# Nanobody variants against a YolD-like protein

The target was a YolD-like family protein from the Terrabacteria group.

Target sequence: MSRGMKKFLPFASLKEQALFLAEMQQQKKRVEKPTLSEDQCAEINRVLSEYTGETVLIYYYNRGFIKTHQAKIKKIDTLYKRLVFTDLTVSFTNLLHIEII

Starting nanobody, numbered sequentially rather than by an antibody scheme: DVQLQASGGGSVQAGGSLRLSCVASQNIDDAASLGWYRQVPGSQRERVALIVDGSTIYAGSVEGRFTISRDNAKNSIYLQMNNLKPEDSAVYYCRAFYDRPYWGQGTQVTVSS

Every structure and binding outcome here was a computational prediction, and none was measured.

## CDR3 and the target's strands

The first variant swapped the binder's Tyr98 to Leu, at a CDR3 position that only grazed the target's Ile66. Predicted affinity fell sharply from that of the starting design. The model could no longer place the nanobody reliably, a loss that so faint a contact did not explain.

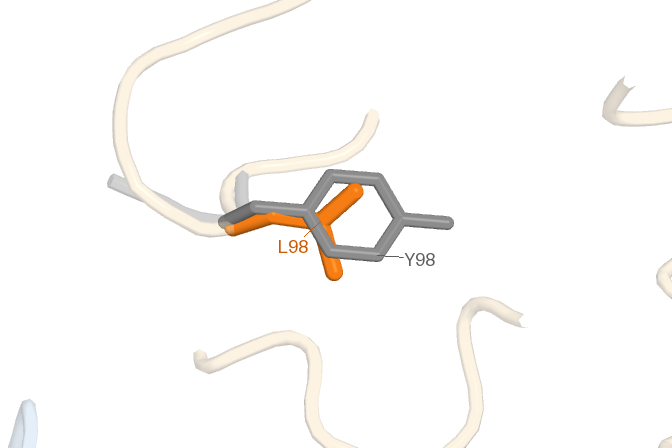
Tyr98 to Leu on the earlier pose, with the old side chain gray and the new one orange; target residues, blue in these close-ups, are too distant to appear. Each close-up shows one of several predicted models, with close polar atoms joined by dashes; the discussion ignores those that don't recur across predictions.

Next came Arg95 to Ser, also in CDR3. The arginine had a hydrogen bond to the target's Tyr59 and a salt bridge with its Glu99. The swap was predicted to be beneficial, and this became the best design so far. Serine made no steady target contact, but the binder's Phe97 now reached the target's Ile66. A smaller neighbor may have let the ring settle differently, offsetting the lost polar bonds.

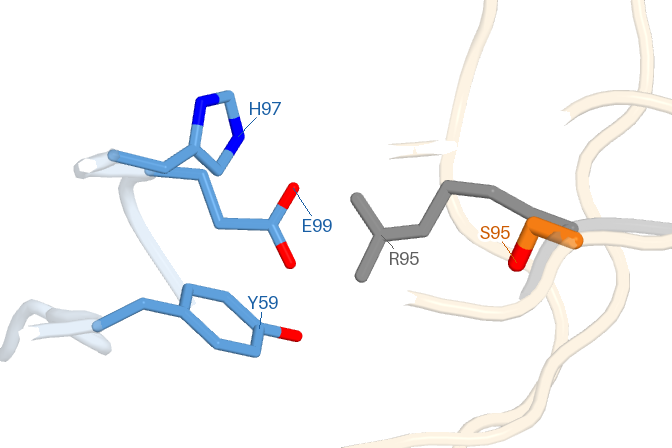
Arg95 to Ser, with the target's Tyr59, His97 and Glu99.

## The three loops around Tyr59 and Thr68

One variant combined Val52 to Tyr in CDR2 with Tyr98 to Gln and Arg100 to Asn in CDR3. The valine had rested against the target's Thr68, while the other two lightly brushed its Ile66 and Gln40, respectively. The combination badly underperformed the best design so far in silico. No dependable pose emerged. Tyrosine may have been too bulky beside Thr68, but no single swap could be blamed.

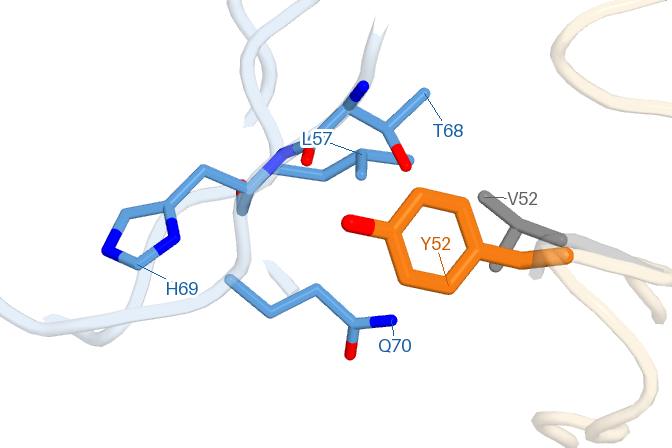
Val52 to Tyr on the earlier pose, with the target's Leu57, Thr68, His69 and Gln70.

In CDR1, the binder's Ser33 lay against the target's Tyr59 and hydrogen-bonded to it. Swapping Ser33 to His made the nanobody much less likely to bind, by the model. Its placement became uncertain, suggesting that a ring could not fit where the small hydroxyl side chain had sat.

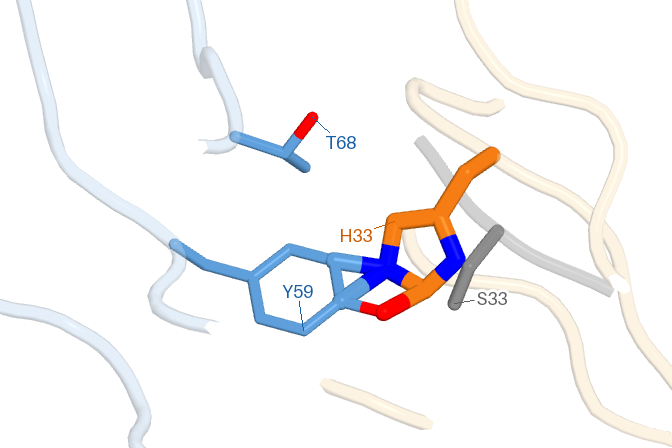
Ser33 to His, with the target's Tyr59 and Thr68.

The swap of Phe97 to Tyr added a hydroxyl to a CDR3 ring nestled among the target's Tyr59, Ile66 and His97. Predicted affinity decreased. Tyrosine kept those contacts, but the binder's Asp99 lost touch with the target's Pro34. Accommodating the hydroxyl may have nudged the loop.

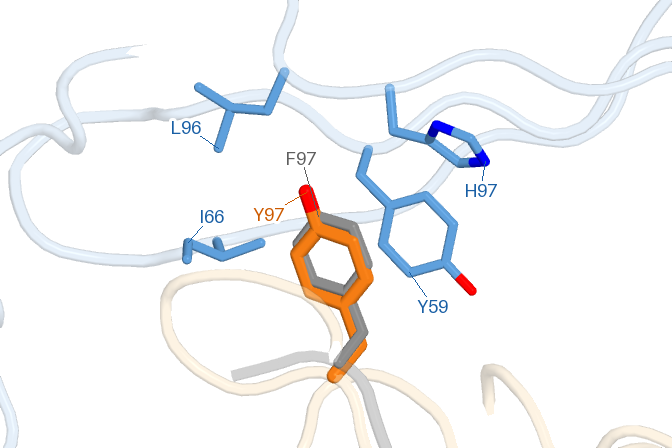
Phe97 to Tyr, with the target's Tyr59, Ile66, Leu96 and His97.

Back in CDR2, Val52 to Asn replaced the nonpolar side chain lying against the target's Thr68. This was predicted to be strongly deleterious. Yet asparagine kept the contact and added a hydrogen bond to Thr68, and the binder's Ala32 reached the target's Ile66. The contacts alone did not account for the drop; perhaps the new bond failed to repay the cost of stripping water from an amide.

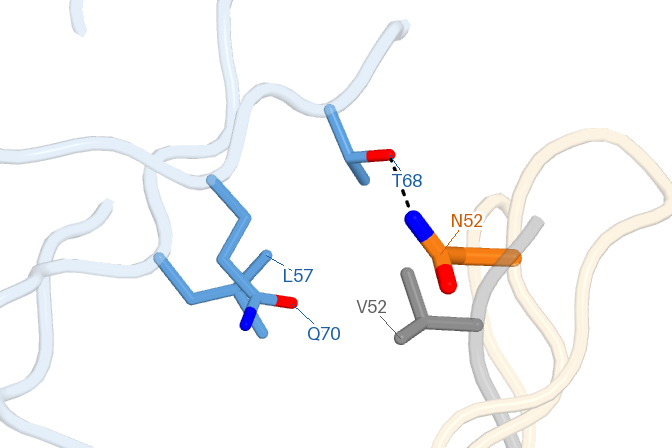
Val52 to Asn, with the target's Leu57, Thr68 and Gln70.

Another variant brought together Asp53 to Tyr, Ile57 to Thr and Asp99 to Ala. In CDR2, Asp53 had hydrogen-bonded to the target's Thr68 and Ile57 had touched its Ile101; in CDR3, Asp99 had leaned on its Pro34. Predicted affinity fell steeply.

The pose shifted. The binder's Tyr53 bonded to the backbone of the target's Ile66, Thr57 had no steady partner, and Ala99 kept Pro34 while its backbone bonded to the target's Gln40. Despite some new packing elsewhere, the binder's Ala32 left Tyr59, and its framework residue Arg47 lost both a salt bridge with the target's Glu99 and a hydrogen bond to the backbone of its Ile100. Those losses plausibly outweighed the gains, though the swap responsible was not isolated.

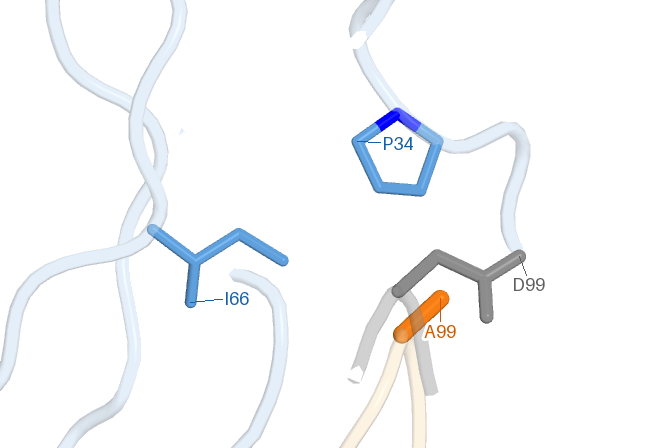
Asp99 to Ala, with the target's Pro34 and Ile66.

## CDR3 from Phe97 to Arg100

With Phe97 to Glu, a carboxylate replaced the binder's ring among the target's Tyr59, Ile66 and His97. By the model, binding became far less likely. No reliable complex was found, probably because a charged side chain could not replace broad aromatic packing.

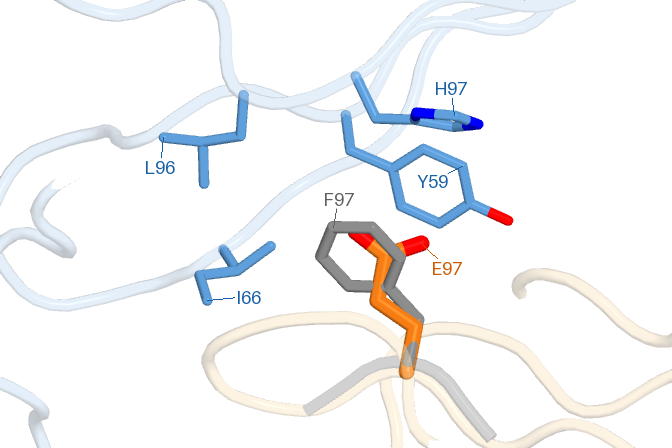
Phe97 to Glu on the earlier pose, with the target's Tyr59, Ile66, Leu96 and His97.

The binder's Arg100 only skimmed the target's Gln40, and Arg100 to Glu reversed its charge. Predicted affinity dropped markedly. The pose was again uncertain, which that marginal contact did not explain. Repulsion from acidic target residues near Gln40 was one possibility.

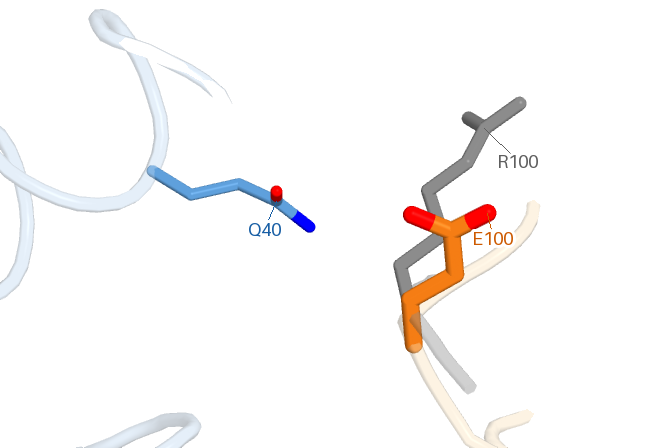
Arg100 to Glu, with the target's Gln40.

Next door, Asp99 to Thr changed the binder residue leaning on the target's Pro34. This variant outperformed the best design so far in silico and took its place, with Ser95 retained. Threonine kept the proline contact, and the binder's Ala32 gained one with the target's Ile66. An uncharged side chain bearing a methyl group probably suited the nonpolar proline better than a carboxylate did.

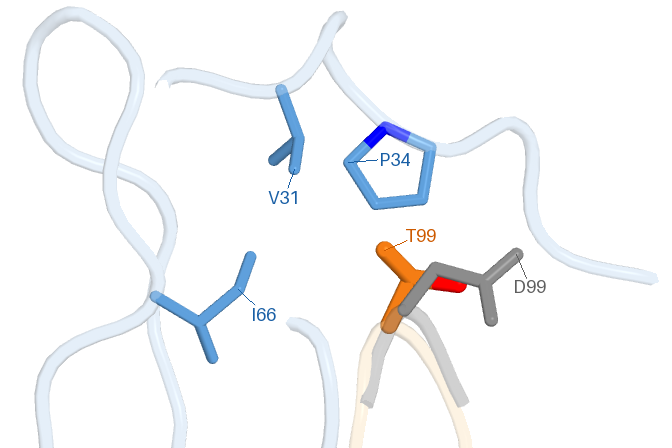
Asp99 to Thr, with the target's Val31, Pro34 and Ile66.

## The CDR1 edge and the central contacts

At the edge of CDR1, the binder's Asp29 made glancing contact with the target's Lys29. The swap of Asp29 to Ser was predicted to be neutral and was not kept. Serine found no steady partner, suggesting that the original contact had contributed little.

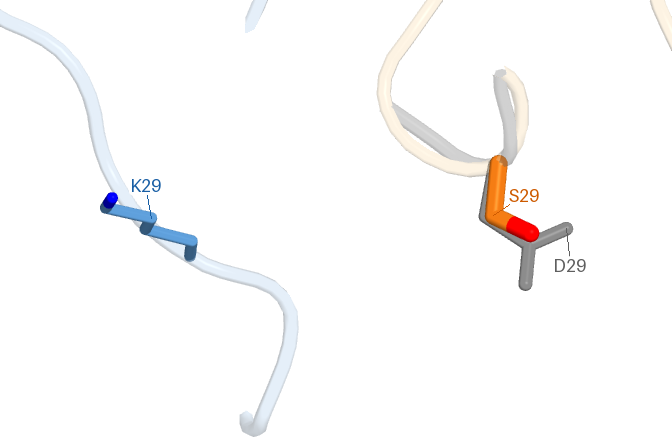
Asp29 to Ser, with the target's Lys29.

The following variant carried Leu50 to Val, Phe97 to Lys and Pro101 to Ala. Leu50, in CDR2, had lightly touched the target's Leu57, Tyr59 and Glu99. In CDR3, Phe97 had sat against its Tyr59, Ile66 and His97, and Pro101 had grazed its Gln40. Together the swaps were predicted to be highly deleterious. The model found no convincing pose. Losing the ring fitted the earlier glutamate result, although the other swaps could also have contributed.

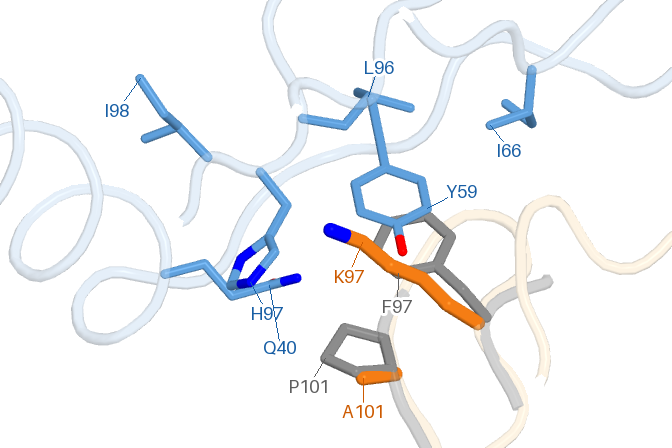
Phe97 to Lys and Pro101 to Ala on the earlier pose, with target residues including Gln40, Tyr59, Ile66 and His97.

Thr99 to Ala shortened the binder's side chain against the target's Pro34. The variant underperformed in silico. Alanine still touched the proline, so threonine's advantage seemed to involve its fuller, branched shape, beyond simply lacking a charge.

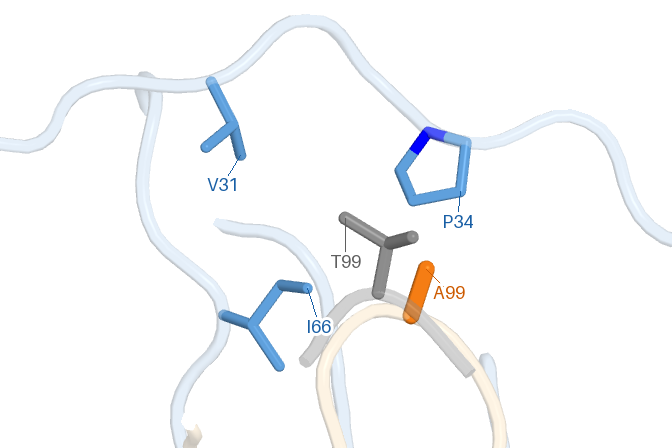
Thr99 to Ala, with the target's Val31, Pro34 and Ile66.

Ser33 to Asp revisited the CDR1 residue that touched and hydrogen-bonded to the target's Tyr59. There was a large decrease in predicted affinity. As with histidine, no trustworthy pose remained, suggesting a site with little tolerance for extra bulk or charge.

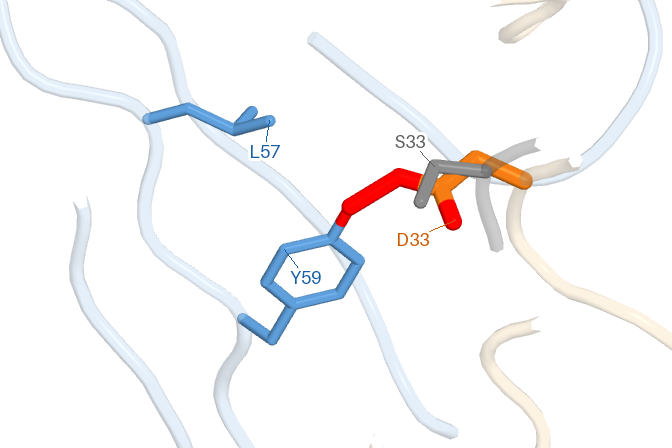
Ser33 to Asp, with the target's Leu57 and Tyr59.

In CDR3, Tyr98 to Ile altered the residue just brushing the target's Ile66. Predicted affinity was essentially unchanged, and the best design so far stood. Isoleucine made the same faint contact, while the binder's Val52 reached the target's Leu57. An aromatic ring was apparently dispensable here. The contacts did not explain why leucine had fared so differently, though it was tried in an earlier design.

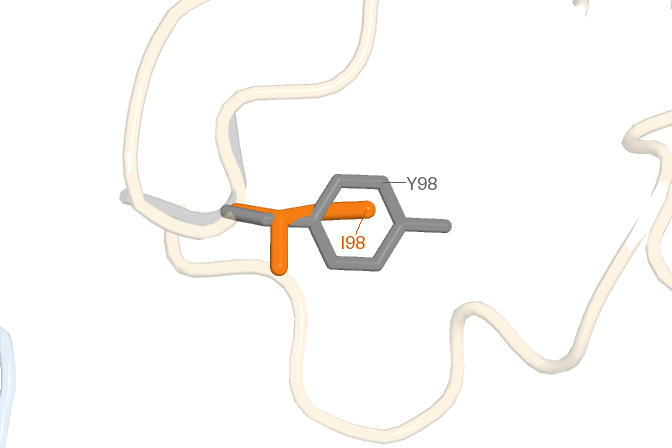
Tyr98 to Ile, with no target residue near enough to be drawn.

A further variant joined Asp29 to Ser and Asp30 to Asn in CDR1 with Ser95 to Arg in CDR3. Asp29 had grazed the target's Lys29, Asp30 had formed a salt bridge with it, and Ser95 had no steady partner. Predicted affinity rose, making this the best design so far.

Neither new CDR1 residue held a steady contact. Arg95 regained its hydrogen bond to the target's Tyr59 and salt bridge with its Glu99, and the target's Ile66 now met the binder's Thr99 instead of Phe97. Since removing this arginine had helped earlier, its value may have depended on the surrounding residues. Asp29 to Ser had been neutral alone, but the gain could not be assigned to any one swap.

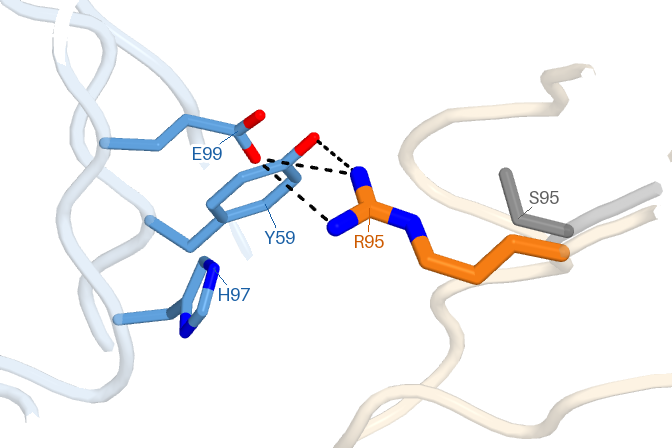
Ser95 to Arg, with the target's Tyr59, His97 and Glu99.

## The interface as a whole

That last variant was the overall best, with a confidently modelled interface, and it far outperformed the starting nanobody in silico. With Arg95 restored, its net changes were Asp29 to Ser, Asp30 to Asn and Asp99 to Thr.

Final sequence: DVQLQASGGGSVQAGGSLRLSCVASQNISNAASLGWYRQVPGSQRERVALIVDGSTIYAGSVEGRFTISRDNAKNSIYLQMNNLKPEDSAVYYCRAFYTRPYWGQGTQVTVSS

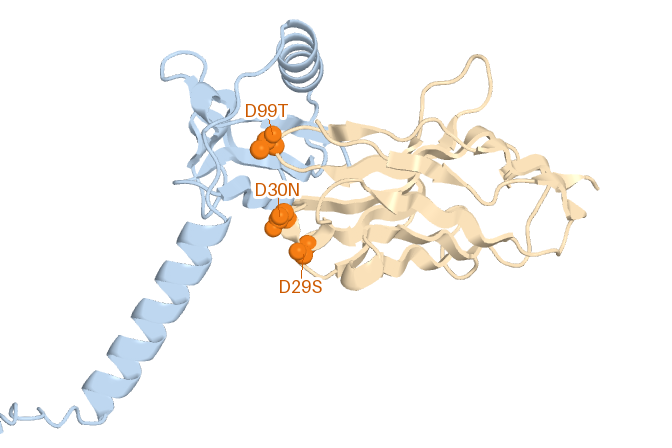
The final complex, with the target pale blue, the binder pale orange and side chains differing from the start as orange spheres.

The predictions favored a binder built around the target's Tyr59, with a small hydroxyl side chain at binder position 33, phenylalanine at 97 and Ala32 alongside. Beside the target's Thr68, they favored nonpolar valine at 52, with Asp53 supplying a hydrogen bond. The framework's Tyr37 and Arg47 held the target's Glu99, with Arg47 also reaching its Ile100 backbone and Ile101, though neither was swapped. Arg95 could bridge Tyr59 and Glu99, but its benefit appeared to depend on context.

At binder position 99, the model preferred threonine, which finally lay against the target's Val31, Pro34 and Ile66, while the acidic residues at 29 and 30 could be given up. It disfavored bulk or charge at 33, an amide at 52, a hydroxyl or charge at 97, leucine at 98 and glutamate at 100. Neither an added hydrogen bond nor a faint original contact made a swap safe in these predictions.